Side-chain changes in a minibinder against a helix-turn-helix transcriptional regulator

The surface this binder covered, on a helix-turn-helix transcriptional regulator from Phyllobacteriaceae, was a mostly nonpolar patch of short helical segments, bordered by loops carrying acidic side chains and glycines. Nothing here was measured: all structures and effects on binding were predicted.

Target sequence: MTSKAAETIFDQPVDSDTLGSRIFRARDAAGMEREAVARNIGIKPSTLDSWEKDRSEPKAHHVVRLSGMLGVSPSWMLGGIGKAPLSDTLTDEVRMIRRQLEEIKSFRDQTTAAIDSIEKTLDRILAIDDDEQ

Starting binder, 93 residues: GVEKLEEVVKEALKNQDEEMVERVIEAAKNANNRYKIAETLKEEGIMSEEEVEKVKEAIIERGEKRLGKIYGKGNSELIKKVFKKIKKEIEKQ

Co-folded model of the target and the binder:
């Protein structure tokens, strides 16, 4: 596990005018958890996370389901045209920071898992050495 | 389709660094996908023809603006030119 991805996230411009950002903004304004939205439309939470972070894009039927569930039009979701989410009072800067924080938490989780793996390996080595005495 | 779109971007940006080329290719692919979604929603009666045309124009404009913010200092004319070519290629499909 490397810090390259973390540096890339911090070094790249944060863009609040993408399909993924509009999905996140609509979900955030609706007050819904990613897991709940994913369950209701029949996808994995990791798939919704991927869409919100612009790593992949939904298909037409998912755009319809998301827009209806989250209270926005498909035209707003696709192109930013028309009425924005009713509860969308956060600045673009705050939304960008929240997206960055979620990315950092993902890296934290990955780092924790790697540390746990190393600690388990060390424990096995030390247990073997102890038995040989 | 998508292969021709990549060729259009690579040719238009052949003297630019690889990171810029890859990002513009990604933007072009995303625009193409969103065009297809909008057309599907028109065919299904969910979006009117007027809405679809506005969305298509917004997709191109927002992509151009976004990449213009990232690369536009010294490259604004190039970004405009490549997005005109992207639009033309998507509309041929």
């Amino acid at each position: 596990m490397t810090s390259k991805a973390a540096e890339t996230i911090f070094d790249q411009p944060v863009d609040s005018d993408t399909l993924g950002s509009r999905i996140f903004r609509a979900r955030d304004a609706a007050g819904m958890e990613r897991e709940a939205v994913a369950r209701n439309i029949g996808i994995k939470p990791s798939t919704l996370d991927s869409w919100e972070k612009d790593r992949s894009e939904p298909k037409a039927h998912h755009v319809v389901r998301l827009s209806g569930m989250l209270g926005v039009s498909p035209s707003w979701m696709l192109g930013g045209i028309g009425k924005a989410p009713l509860s969308d009072t956060l600045t673009d800067e705050v939304r960008m920071i929240r997206r960055q924080l979620e990315e950092i938490k993902s890296f934290r989780d990955q780092t924790t898992a790697a540390i746990d793996s190393i600690e388990k390996t060390l424990d096995r080595i030390l247990a073997i050495d102890d038995d040989e005495q | 389709g998508v292969e021709k779109l990549e060729e259009v971007v690579k040719e238009a940006l052949k003297n630019q660094d690889e990171e810029m080329v890859e990002r513009v290719i990604e933007a072009a692919k995303n625009a193409n996908n969103r065009y297809k979604i909008a057309e599907t929603l028109k065919e299904e009666g969910i979006m009117s023809e007027e809405e679809v045309e506005k969305v298509k124009e917004a997709i191109i404009e927002r992509g151009e603006k976004r990449l213009g913010k990232i690369y536009g200092k010294g490259n604004s004319e190039l970004i405009k030119k490549v997005f005109k070519k992207i639009k033309k290629e998507i509309e041929k499909q």

At the start, the binder's second helix laid I37, T40 and L41 across the target's A60, V63, V64, P74 and L78, while its N30, N33 and R34 gathered around target E57. From the third helix, V55 and A58 covered the stretch from target S75 to I81, and R62 and R66 paired with target D17 and D15. All mutations below were in the binder, and each variant was compared with the parent, meaning the best design up to that point.

Scoring N33H with I37V suggested better binding. In the second helix, H33 gave up asparagine's hydrogen bond to target E57 but still leaned against that residue, and it bonded to the backbone of target P58. The smaller V37 kept the target's A60, V63 and L78 and let go of K59. Either the backbone bond or a more comfortable nonpolar fit could have helped. Both mutations went into the parent.

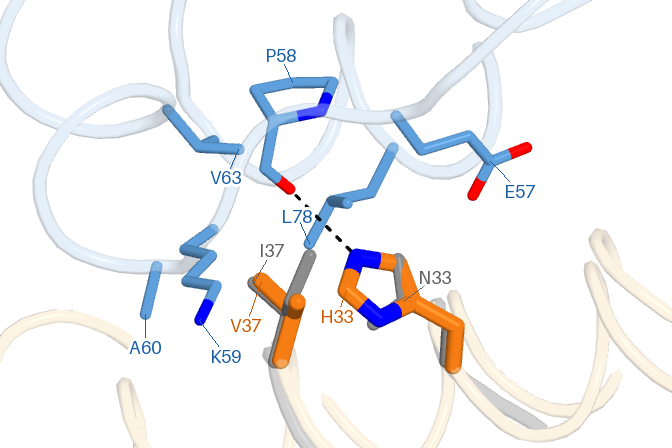
N33H and I37V beside target E57, P58, A60, V63 and L78, with old side chains gray, new ones orange and target residues blue. Here and below, any dashes link polar atoms that lie close in one sampled model; the text counts only contacts that most of the models share.

The model said A58F weakened the interface severely. Phenylalanine touched the same target residues as alanine, G79 and I81, but nearby R62 lost its bond to the target's G80 backbone and L41 left target V64. A new hydrogen bond from binder E51 to target S75 did not compensate. The third helix probably lay too close to the target here to accommodate a ring.

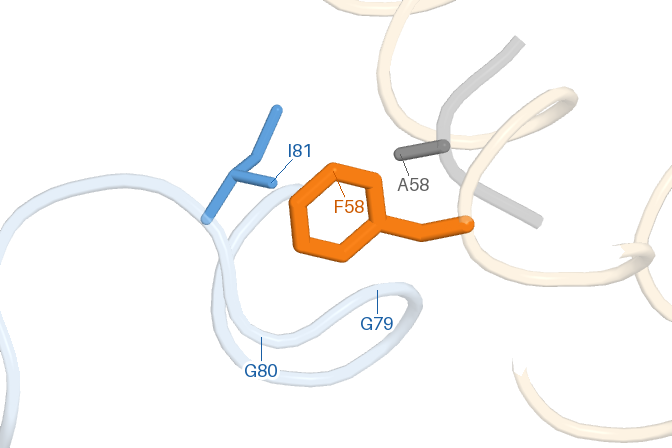
A58F next to target G79, G80 and I81.

For V37A, the predicted verdict was a large loss. Alanine still reached the target's A60 and L78 but fell short of V63. Removing two methyl groups from the middle of the nonpolar patch likely left a gap, so V37 stayed.

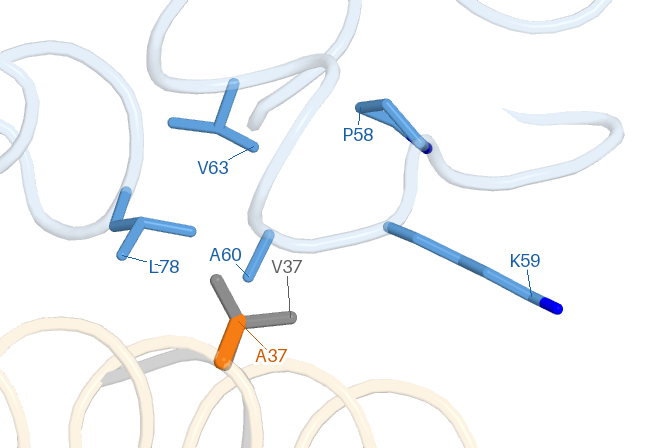
V37A with target A60, V63 and L78.

Scoring I46F pointed to essentially unchanged binding. This residue, in the loop between the second and third helices, rested against target V64 in both forms. Binder L41 lost V64 and R62 eased away from target G80, at little apparent cost. The loop seemed to have room for a ring but no use for one, and the parent kept isoleucine.

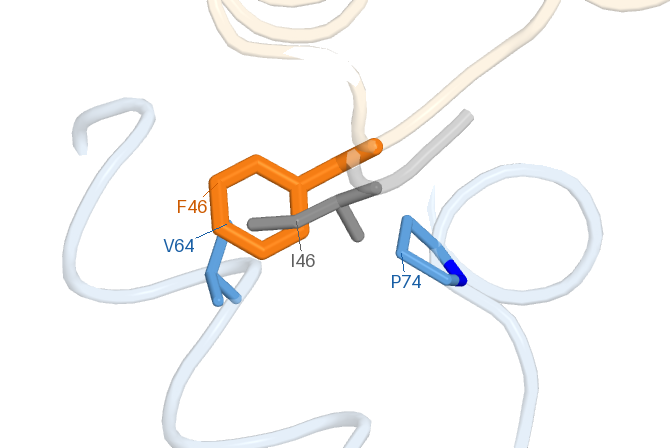
I46F near target V64 and P74.

According to the model, N30H with A58H left a much weaker interface. H30 lay against target E57 just as asparagine had. H58 kept target G79 but lost I81, and binder V37 slipped off target V63. The two mutations were not separated, though a second poor result with a ring at 58 fitted the idea of a cramped site.

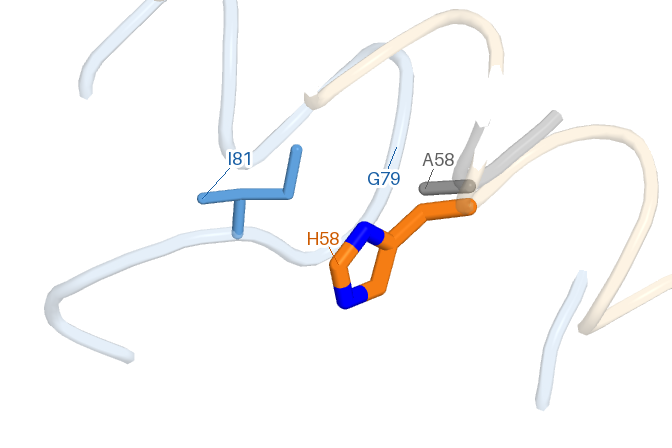
A58H beside target G79 and I81.

K54Y with R66H came out as a predicted loss. Both sat in the third helix, where position 54 only grazed target I81 before and after. H66 replaced arginine's salt bridge to target D15 with a hydrogen bond and touched P13, while binder V55 gained target I81 and L41 lost V64. Histidine is shorter and mostly uncharged, so it may have suited the acidic loop less well, but the tyrosine could also have contributed.

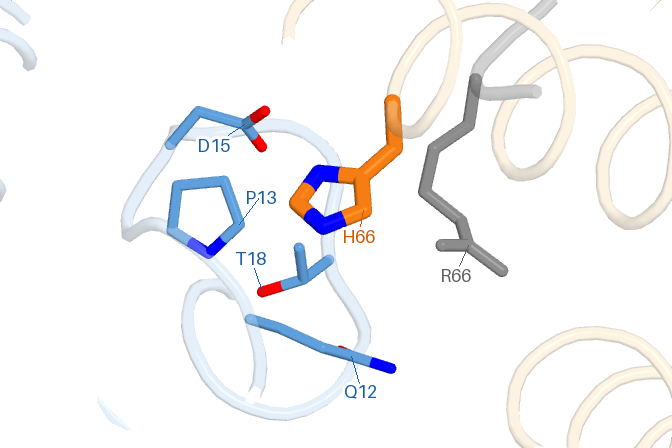
R66H with target P13, D15 and T18.

Scoring K4R together with R62K suggested tighter binding. Position 4, in the first helix, had no lasting contact with the target either way. K62 kept the salt bridge to target D17 and the contact with G79, but dropped arginine's hydrogen bonds to the G79 and G80 backbone. In this structure it also avoided a close approach to the positively charged target R22, which may have offset the lost bonds. The pair was carried forward.

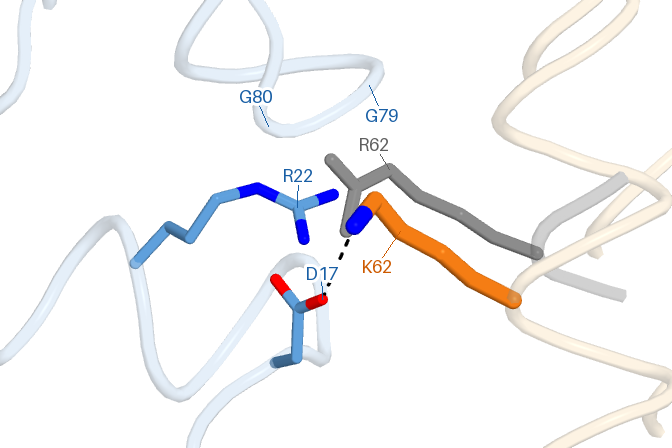
R62K among target D17, R22, G79 and G80.

The model had V55E with I70V weakening the interface drastically, to the point that the binder could no longer be placed reliably. In the parent, V55 had rested on the target's S75 and L78, whereas I70 had no consistent partner. Burying a carboxylate against leucine is costly, which made V55E the likelier cause, although there were no trustworthy new contacts to check.

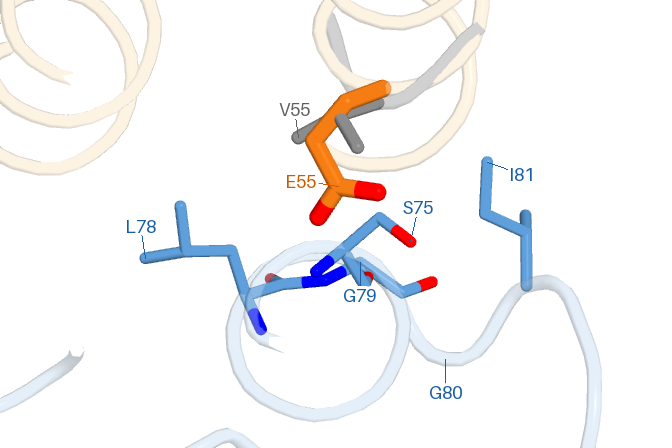
V55E, with the variant laid onto the parent's pose, near target S75, L78 and I81.

The predicted verdict on R34E with V55I was a heavy loss. Reversing the charge at 34 broke the salt bridge to target E57, and the glutamate turned to target L19 and bonded to its backbone. Binder N30 lost E57 as well. I55 kept the target's S75 and L78 and added I81, which binder K54 no longer touched. Repulsion between the two glutamates was plausible, but crowding by isoleucine could not be excluded.

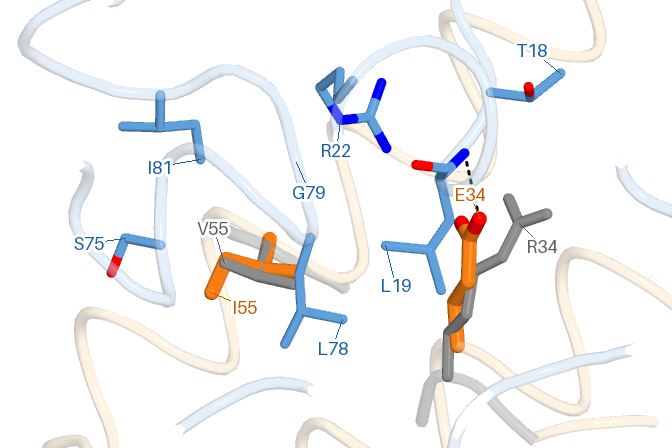
R34E and V55I with target L19, R22, S75, L78 and I81.

Scoring I46V with K62P indicated far poorer binding. V46 still met target V64, though binder L41 no longer did. P62 lost the salt bridge and target G79, keeping only a faint touch on D17, and binder R66 came off target T18. Proline has no charge to offer and disrupts a helical backbone, so it was the stronger suspect.

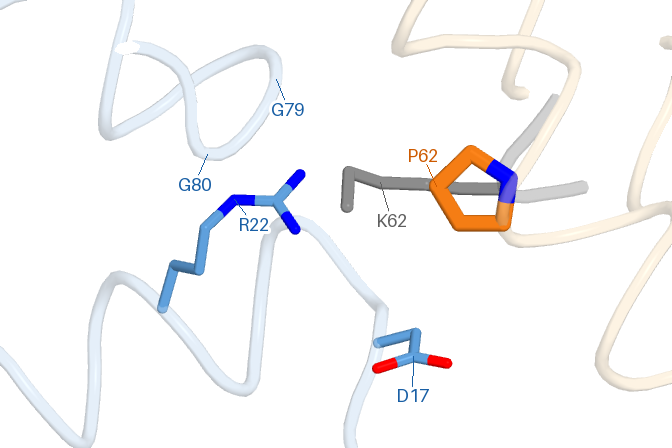
K62P facing target D17, R22 and G79.

The model said K62R, a reversion that left R4 in place, weakened the interface. Arginine kept the salt bridge to target D17 and recovered the backbone bonds to G79 and G80, but it again came close to target R22, and binder K54 lost target I81. The extra hydrogen bonds did not pay off, which suggested that lysine had contributed to the earlier gain. K62 stayed.

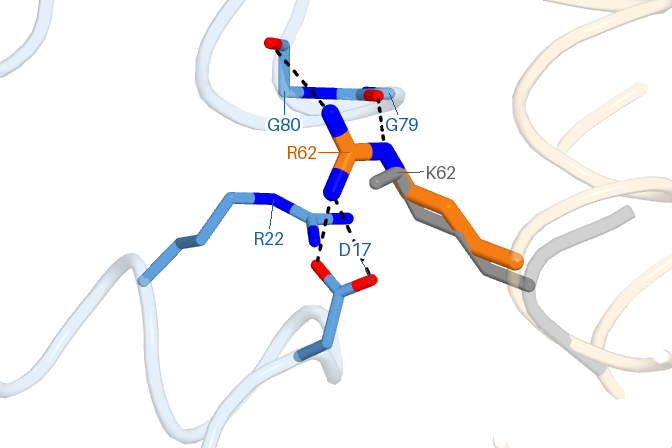
K62R with target D17, R22, G79 and G80.

For H33R with R34K, the prediction was a large loss. Both new residues formed salt bridges to target E57, and K34 also touched target L19 and L78. However, the bond from position 33 to the target's P58 backbone disappeared, as did the contacts of binder N30, L41 and K62 with target E57, V64 and G79, respectively. Two long cations sharing one glutamate may have shifted the whole binder.

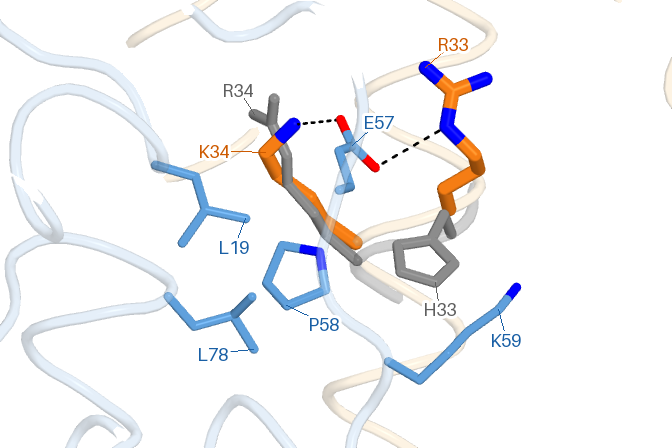
H33R and R34K around target L19, E57, P58 and L78.

Scoring E19Y with L41Y suggested much poorer binding. Binder position 19 went from brushing target K4 to having no regular partner. Where leucine had touched only target V64, Y41 spread over A60, V63, V64, P74 and L78 and bonded to the A60 and V64 backbone. Meanwhile, binder T40 lost target A60 and R34 moved from E57 toward L78. The tyrosine may have wedged its neighbours out of place, or E19Y may have harmed the binder itself. Either way, a longer list of contacts did not mean a better design.

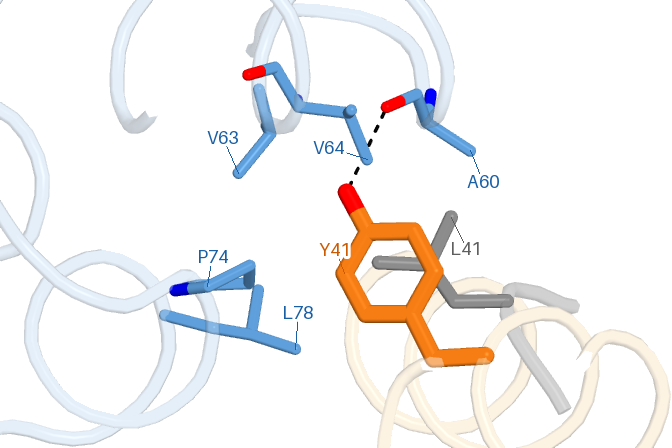
L41Y against target A60, V63, V64, P74 and L78.

In the model, R34Q strengthened the interface. Glutamine exchanged the salt bridge to target E57 for a hydrogen bond and also lay against target L19. Elsewhere, binder R66 lost its salt bridge to target D15 and K54 lost target I81. A neutral amide may have suited a spot between an acid and a leucine, with target R22 in the vicinity, better than either charge. The L19 contact was not sufficient by itself, since the variants with E34 and K34 also had it. Q34 joined the parent.

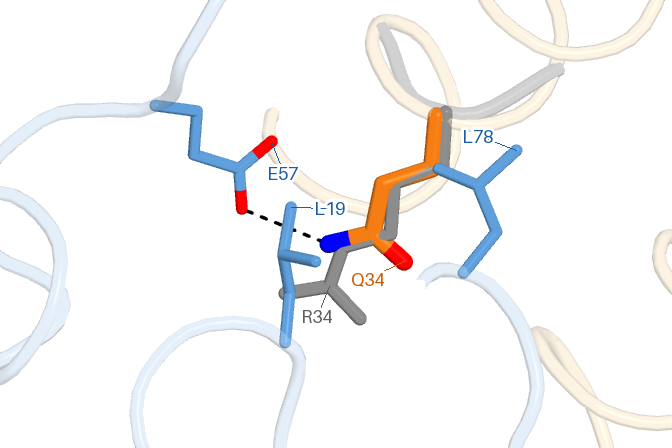
R34Q with target L19, E57 and L78.

E51R was a predicted loss. Early in the third helix, arginine made fuller contact with target S75 than glutamate had, and binder K62 gained target G80. But binder L41 and I46 both lost target V64, so the variant seemed to trade nonpolar coverage for less useful contacts.

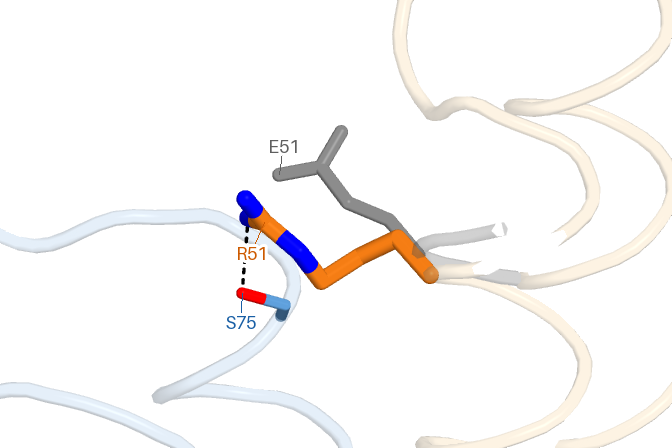
E51R next to target S75.

Scoring I46V alone suggested about the same binding. Valine kept target V64 and added P74, while binder L41 picked up target A60 and K69 reached target D15. This tolerance pointed to proline as the problem in the earlier I46V and K62P pair. The parent retained I46.

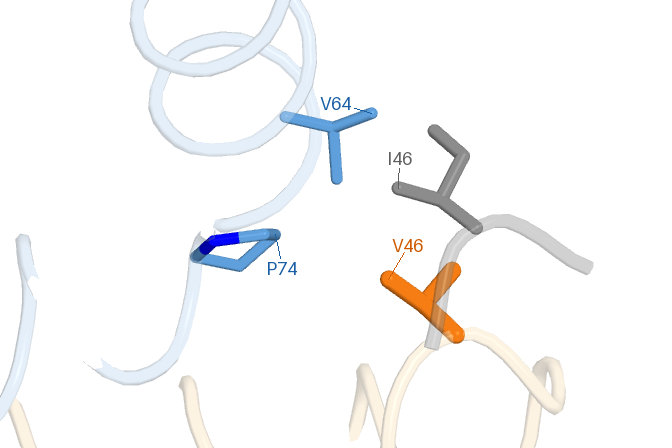
I46V beside target V64 and P74.

The model said K62R, now in the Q34 parent, left the interface about as strong. Arginine again added backbone bonds to target G79 and G80, and binder R66 regained its salt bridge to target D15. In this parent, lysine also sat close to target R22, so the swap brought no new like-charge pairing. That might explain why it cost less than before, and it showed that the preference for lysine depended on context. K62 was kept.

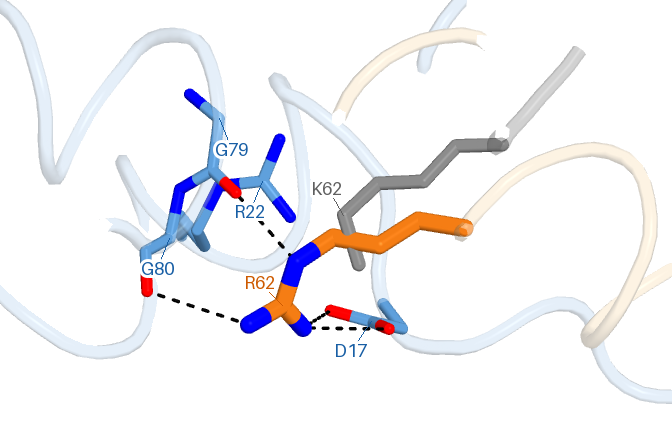
K62R in the Q34 background, with target D17, R22, G79 and G80.

The best design overall carried K4R, N33H, R34Q, I37V and R62K. It was predicted to bind far better than the start, with a confidently modelled interface.

Final binder: GVERLEEVVKEALKNQDEEMVERVIEAAKNANHQYKVAETLKEEGIMSEEEVEKVKEAIIEKGEKRLGKIYGKGNSELIKKVFKKIKKEIEKQ

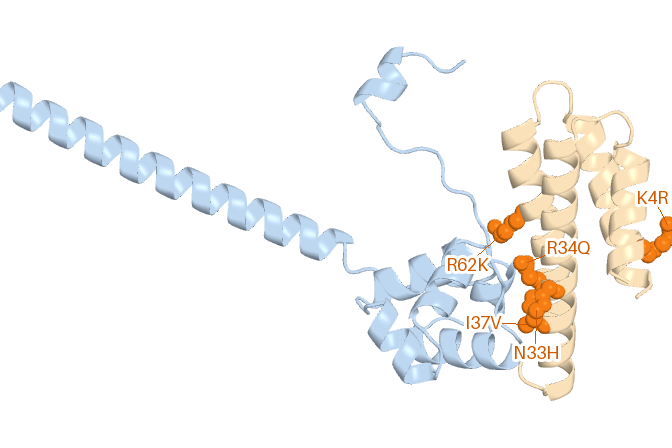
The final complex, with the target pale blue, the binder pale orange and the side chains that differ from the start as orange spheres.

For the target's nonpolar patch, the predictions favored modest aliphatic side chains on the binder: valine at 37 against A60, V63 and L78, leucine at 41 against V64, valine at 55 against S75 and L78, and alanine at 58 against G79 and I81. Binder position 46 accepted isoleucine, valine or phenylalanine. Around target E57, they favored largely neutral hydrogen bonders, with glutamine at 34 and histidine at 33 reaching the P58 backbone, although histidine was only introduced alongside V37. Target D17 was best served by a positive residue at binder position 62, where lysine matched or beat arginine.

The predictions argued most directly against alanine at binder position 37, a bulky ring at 58 and arginine at 51. Glutamate at 34 or 55, arginine at 33 with lysine at 34, tyrosine at 41, proline at 62 and histidine at 66 also looked worth avoiding, with the caveat that each was seen only in a double mutant.